# Shaping a minibinder against a transglycosylase SLT domain-containing protein

Target sequence: MHFTQFKELVVIPTLKYLDPEIPYSETAADLLMMTAAHESLRCRYIKQYQGPALGVFQMEPATEKDIFDNYLIYRAPLLNKIKALMSEQDNQLIVNLGYATAMARVHYFRDHKALPLQNEDNYSAYIESLGDYAKRVYNTKEGKATPARYVTDYENWKADLY

Starting binder sequence: DQNLKDDLRYFKAYLRSVKMLADSEIASPEYKKEMAENDKSSIESIQKQNPASLEDEELKKVYAEFLKYFNLIMKQ

Predicted structure:
Amino acid sequence: MHFTQFKELVVIPTLKYLDPEIPYSETAADLLMMTAAHESLRCRYIKQYQGPALGVFQMEPATEKDIFDNYLIYRAPLLNKIKALMSEQDNQLIVNLGYATAMARVHYFRDHKALPLQNEDNYSAYIESLGDYAKRVYNTKEGKATPARYVTDYENWKADLY
Amino acid sequence: DQNLKDDLRYFKAYLRSVKMLADSEIASPEYKKEMAENDKSSIESIQKQNPASLEDEELKKVYAEFLKYFNLIMKQ
């Protein structure tokens, strides 16, 4: 997947669509790009090999269900925006990039800590904080992923080395 | 300044959240309290990262209104 195309044509428009229910921010866009960089190796695959995770953000069906049953049900304006993204086709996390992006953003927004602030004067501190955030919130398994792996995967994709 | 603009959008989102929780007929009191505490923690996390948010007049107004609904939930 081309980094700039995915960011500008899928991630940013989706996050702006969720505003004001979920505020748009540049940090949120960077976080989702970092998540896709790590979870699906730059959107290289859309289903976990021998596992339940689905789509370019590798969301498990159990997490998808929990978001609907225990979060969106109490937030009707946001629920309506999410439902408006969906078609009747099965496997929306796989086939619908806008829906998959929105659900990944909702998953992060449920967390009780604010996103790291962008810091042009100390980019390394910013991006390392973002890696820590991604690891803490999105990696729910006893996986061997580190915050540094999230950062490395994001930086390699951003540099367009592939 | 862009950080304060982003902070204001987040404060307004958390205010919207506690208003919806306070008005919910289907959420349990325990759920409302847990989610309101999460929203308050999110605001406090922003304030810690950006102390200028504590002095901005518009952010102070939004937070005061947030605390109004937060306190209504905590009394349930």

The target is a transglycosylase SLT domain-containing protein, or possibly one domain of it, and the binder is a helical miniprotein of 76 residues.

The site has three parts. The binder's first helix lies against the target loop from Asp19 to Ser25 and nearby Phe109. The binder's following loop and the start of its second helix meet a patch around target Tyr74 and Arg75. The rest of that helix follows the target loop from His112 to Leu117.

Every structure and effect described here is predicted, and none has been measured. Each step makes its edits on the template, the best design up to that point.

## The first helix and the aromatic contacts

Q: What does R9F+R16L do to the starting design?

A: It is predicted to weaken binding greatly. In the template, binder Arg9 forms a salt bridge with target Asp19, rests on Pro23 and hydrogen-bonds to the Tyr24 backbone, while binder Arg16 lies against target Pro20. The variant has no reliable docked position. Losing polar contacts is a plausible cause, since neither new side chain can make them.

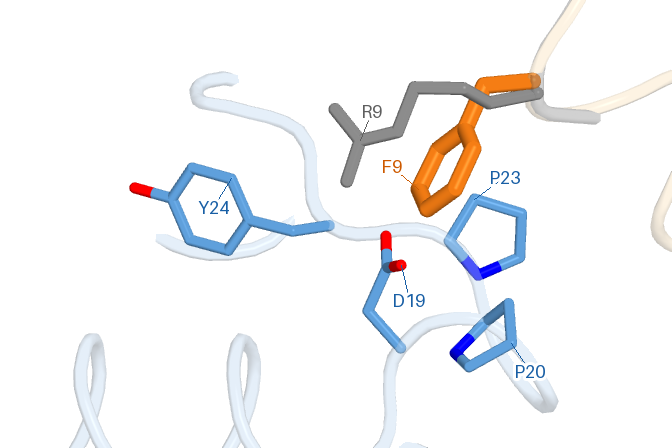
R9F laid onto the template's pose, with the old side chain gray, the new one orange and target Asp19, Pro20, Pro23 and Tyr24 blue. These views use one predicted model apiece and draw its polar contacts as dashes; only those that persist from model to model count as bonds in the text.

Q: How does Y10F+Y31L fare?

A: Predicted binding weakens. Binder Tyr10 hydrogen-bonds to target Ser25 and Arg105, and binder Tyr31 to target Arg75 and the Asn70 backbone. Both replacements lack the hydroxyl, which may be why the variant cannot be placed with confidence.

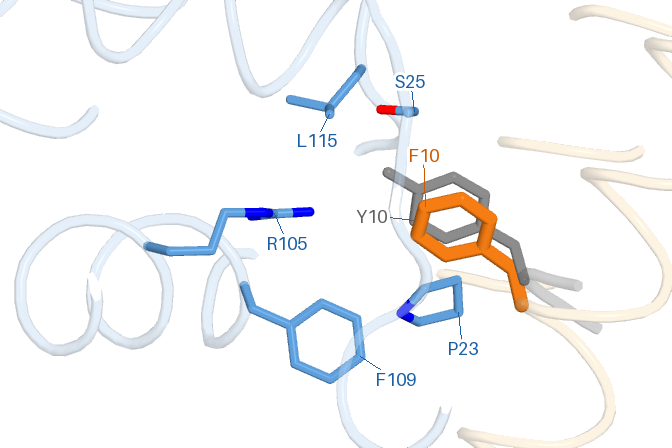
Y10F among target Pro23, Ser25, Arg105, Phe109 and Leu115.

## The second helix and its surroundings

Q: What comes of D7N+S42V?

A: This pair is predicted to strengthen binding greatly, and it becomes the template. Binder Val42 gives up serine's side-chain hydrogen bond to target His112, keeps the bond between the backbones, and nestles against His112, Lys113 and Ala114. Elsewhere, binder Asn38 gains a bond to the target Arg110 backbone, though binder Tyr31 loses its bond to target Arg75. Binder position 7 makes no lasting contact either way, so valine's packing is the likelier contributor, but it is not tested alone.

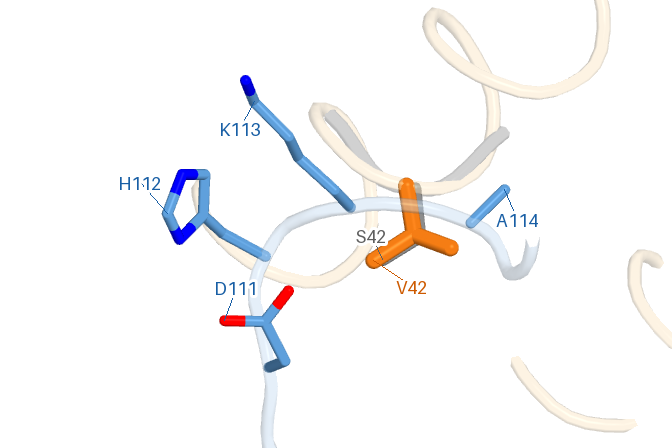
S42V beside target Asp111, His112, Lys113 and Ala114.

Q: And M35Q+N38H?

A: The prediction is much weaker binding. Binder Met35 lies against target Tyr71, whereas Gln35 only grazes target Arg75. Binder His38 keeps asparagine's bonding partners and adds target Asp111, but binder Val42 and Ser45 lose their packing against target Ala114. The larger ring may gain local contact at its neighbours' expense.

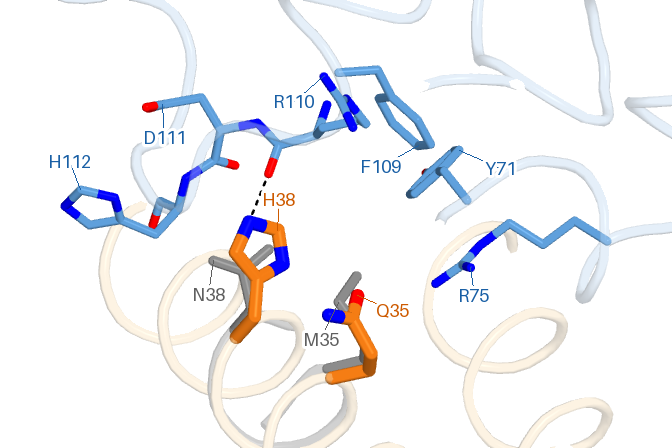
M35Q+N38H with target Tyr71, Arg75 and Phe109 through His112.

Q: What happens with A27R+M35D?

A: Binding is expected to weaken sharply. Binder Ala27 and Met35 sit against target Tyr74 and Tyr71, respectively, and the variant finds no dependable pose. Charged groups are costly to bury, so they may suit these aromatic surfaces poorly.

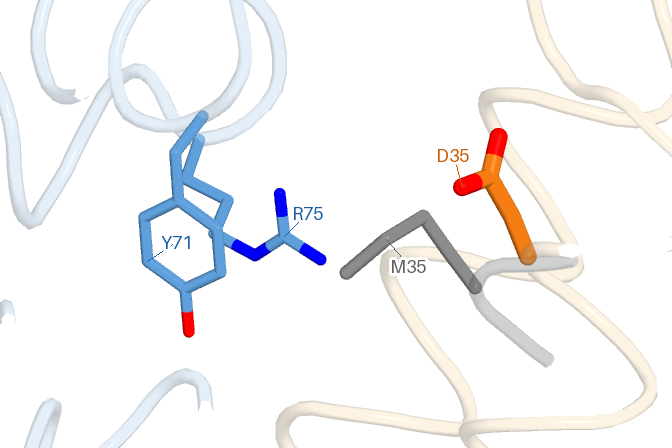
M35D laid onto the template's pose, near target Tyr71 and Arg75.

Q: Where does A13L+N38K lead?

A: It leads to a large predicted weakening. The binder docks differently: its residue 13 leaves target Pro23 for Val151 and Glu155, and its residue 38 trades bonds to the target Arg110 and His112 backbones for a glancing contact with Tyr162. Leucine may be too big for the original site, though lysine could also drive the move.

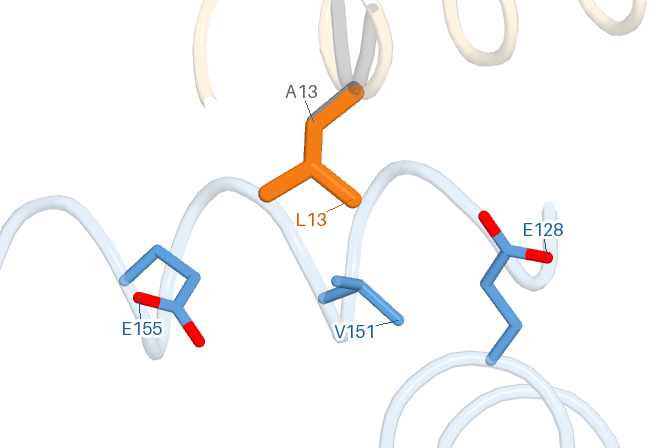
A13L with the old binder laid onto the new pose, near target Glu128, Val151 and Glu155.

Q: What is the effect of L21F+I46V?

A: Modelled binding becomes far weaker. In the template, binder Leu21 just brushes target Arg75, and binder Ile46 rests on target Ala114. The variant has no trustworthy pose, and these modest contacts do not explain so large a loss.

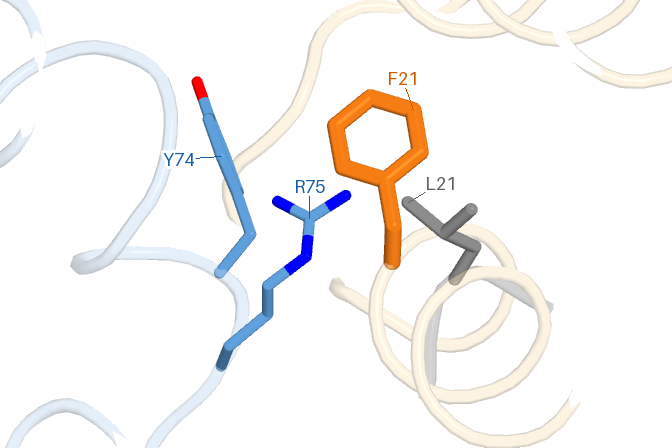
L21F next to target Tyr74 and Arg75.

## Around target Asp19 and Arg75

Q: How does R9K+S45D compare with the template?

A: It is predicted to strengthen binding, and both edits carry forward. Binder Lys9 keeps the salt bridge to target Asp19 and the contact with Pro23, but drops the Tyr24 bond. Binder Asp45 holds target Ala114 as serine did, while leaving Lys113, and binder Val42 loses its backbone bond to target His112. These contacts do not account for the gain.

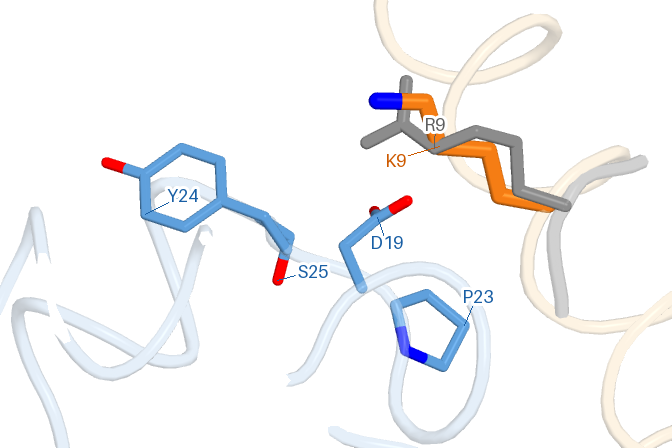
R9K with target Asp19, Pro23, Tyr24 and Ser25.

Q: What about S17D+L59F?

A: Predicted binding strengthens, making this the new template. Binder Ser17 hardly reaches target Arg75, but Asp17 forms a salt bridge with it. The bonds lost in the previous step also return. Binder position 59, in the fourth helix, has no steady contact with the target, so the charge pair is the natural explanation, although Phe59 could act through the fold.

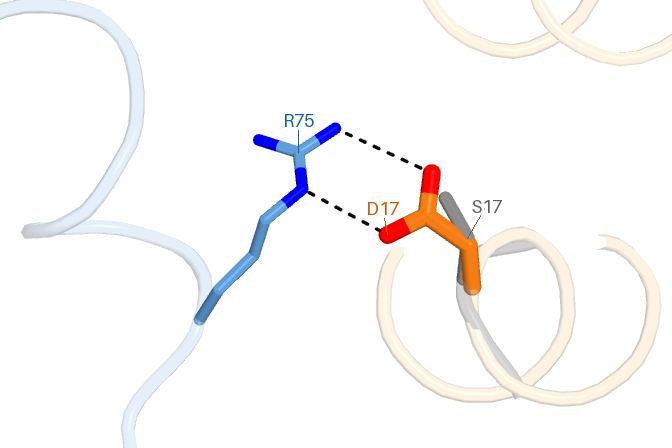
S17D beside target Arg75.

Q: What does I26M+Y31L change?

A: The pair is predicted to weaken binding. Binder Met26 adds target Ile73 to isoleucine's contact with Tyr74. Binder Leu31 still touches target Tyr74 but loses the hydrogen bonds to Asn70 and Arg75. Both steps containing Y31L fare worse, suggesting that packing cannot replace the hydroxyl, though neither isolates the edit.

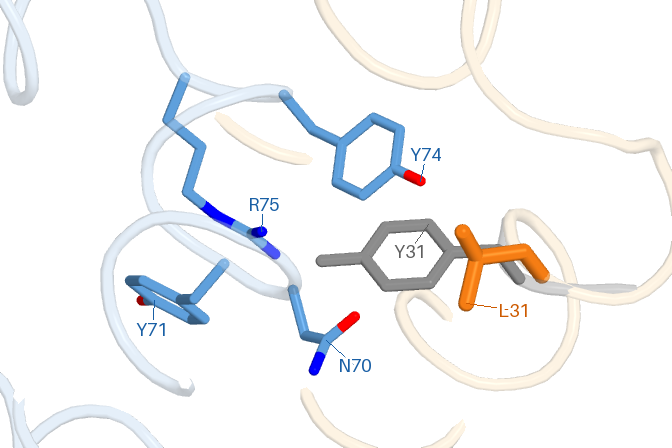
Y31L among target Asn70, Tyr71, Tyr74 and Arg75.

## Around target Pro23, Ala114 and Leu117

Q: How does A13F+D45T turn out?

A: Computed binding weakens steeply. Binder Ala13 sits against target Pro23, and binder Asp45 bonds to the target Ala114 backbone; the variant has no convincing placement. As with A13L, crowding at position 13 is a reasonable guess, but threonine is also a poor helix former.

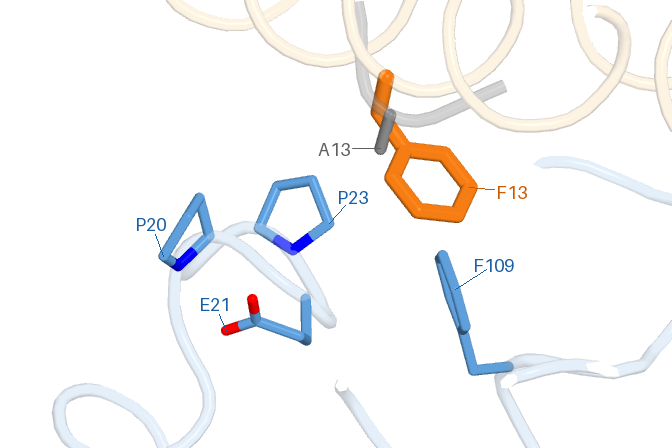
A13F near target Pro20, Glu21, Pro23 and Phe109.

Q: What follows from D45W+I46L?

A: Much weaker binding is predicted. Both new residues retain contact with target Ala114, and binder Trp45 adds target Lys113. However, binder Asn38 loses its bonds to the target backbone, and binder Lys9 its salt bridge. Extra bulk here may shift the binder enough to disturb distant contacts.

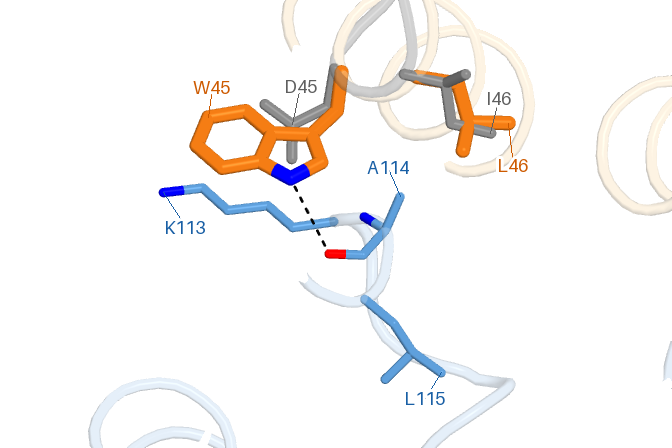
D45W+I46L against target Lys113, Ala114 and Leu115.

Q: And N3V+S41N?

A: These edits are expected to weaken binding. Binder Val3 stays on target Leu117 but lacks asparagine's bond to the Gln118 backbone. Binder Asn41 only skims target His112, whose backbone serine had bonded, and binder Asn38 and Val42 lose their hydrogen bonds too. The short serine may let the helix sit closer.

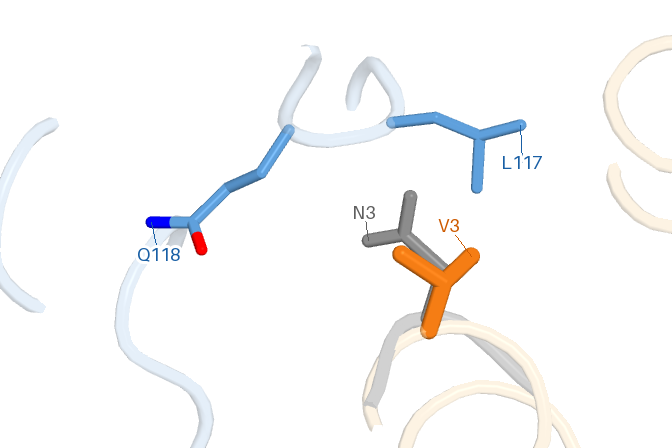
N3V beside target Leu117 and Gln118.

## Across the Arg75 patch and the His112 loop

Q: What does D17W+M20Y do?

A: Predicted binding is about the same, so the template stays. Binder Trp17 gives up the salt bridge but spreads over target Glu21, Arg75, Pro77, Leu78 and Phe109, bonding to the Glu21 backbone. Binder Tyr20 keeps methionine's contact with target Pro77 and loses Arg75. Broad packing may compensate for the missing charge pair.

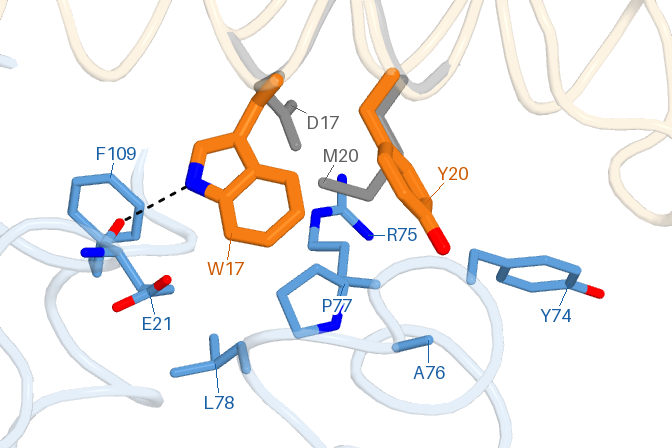
D17W+M20Y with target Glu21, Tyr74 through Leu78, and Phe109.

Q: How does V42R+D45L fare?

A: Binding weakens in the prediction. Binder Arg42 reaches the target Arg110 and Asp111 backbones, but loses valine's bond to His112 and contact with Ala114. Binder Leu45 touches target Lys113 and Ala114 without aspartate's hydrogen bond. Binder Asn38 and Ser41 also lose their bonds, so the new contacts apparently fail to repay the disruption.

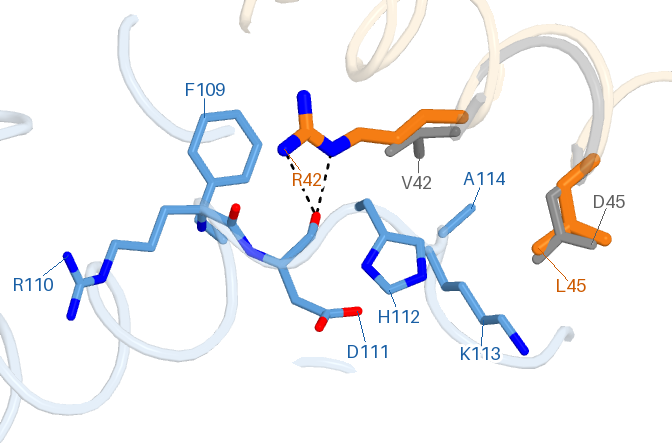
V42R+D45L along target Phe109 through Ala114.

Q: What is the result of Y14F+V42I?

A: It is predicted to weaken binding greatly. Binder Phe14 still meets target Phe109, and binder Ile42 covers the same residues as valine. Yet binder residues 38 and 42 lose their bonds to target His112, binder Lys9 its bond to target Tyr24, and binder Ile46 its contact with target Ala114. A salt bridge does appear between binder Asp45 and target Lys113. Either the added carbon or the missing hydroxyl may upset a close fit.

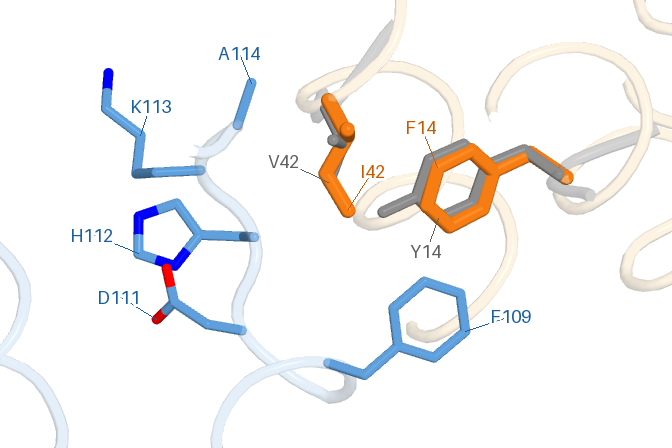
Y14F+V42I with target Phe109 and Asp111 through Ala114.

Q: What happens with L21Q+N50L?

A: Modelled binding is essentially unchanged, and the template is kept. Binder Gln21 replaces a faint contact with target Arg75 by a bond to the Tyr74 backbone, while binder Leu50 rests on target Leu117 as asparagine did. A surface hydrogen bond competes with water, which may limit its value.

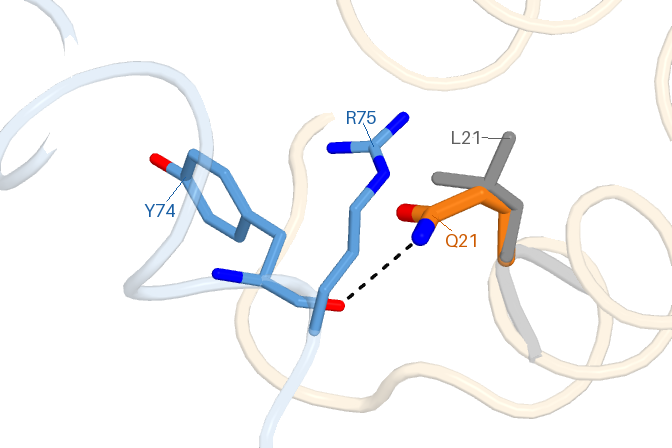
L21Q near target Tyr74 and Arg75.

## The whole interface

The best design carries D7N+R9K+S17D+S42V+S45D+L59F. It has a confidently modelled interface and is predicted to bind far more strongly than the start.

Final sequence: DQNLKDNLKYFKAYLRDVKMLADSEIASPEYKKEMAENDKSVIEDIQKQNPASLEDEEFKKVYAEFLKYFNLIMKQ

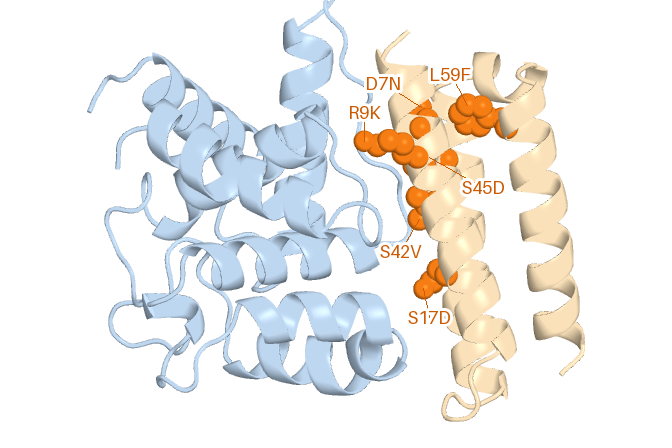
The final complex, with the target pale blue, the binder pale orange and side chains that differ from the start as orange spheres.

What does this target want? Because the edits come in pairs, each preference is an inference. On the binder's first helix, the predictions favor a positive residue at 9 for target Asp19, tyrosine at 10 for target Ser25 and Arg105, and a small residue at 13 against target Pro23. Binder position 17 suits aspartate opposite target Arg75, although tryptophan does about as well when paired with M20Y.

On the binder's second helix, they favor tyrosine at 31, which both packs and hydrogen-bonds around target Tyr74. Along the target's His112 loop, they favor compact binder side chains: Asn38, Ser41 and Asp45 to bond with exposed backbone, and Val42 to pack against it.

The predictions argue against removing the binder's interface tyrosine hydroxyls, making its position 35 polar, or adding bulk at its positions 13, 38, 41 and 45, or beyond valine at 42. A new local contact tends to be a poor trade when it costs the neighbouring hydrogen bonds to the target's backbone.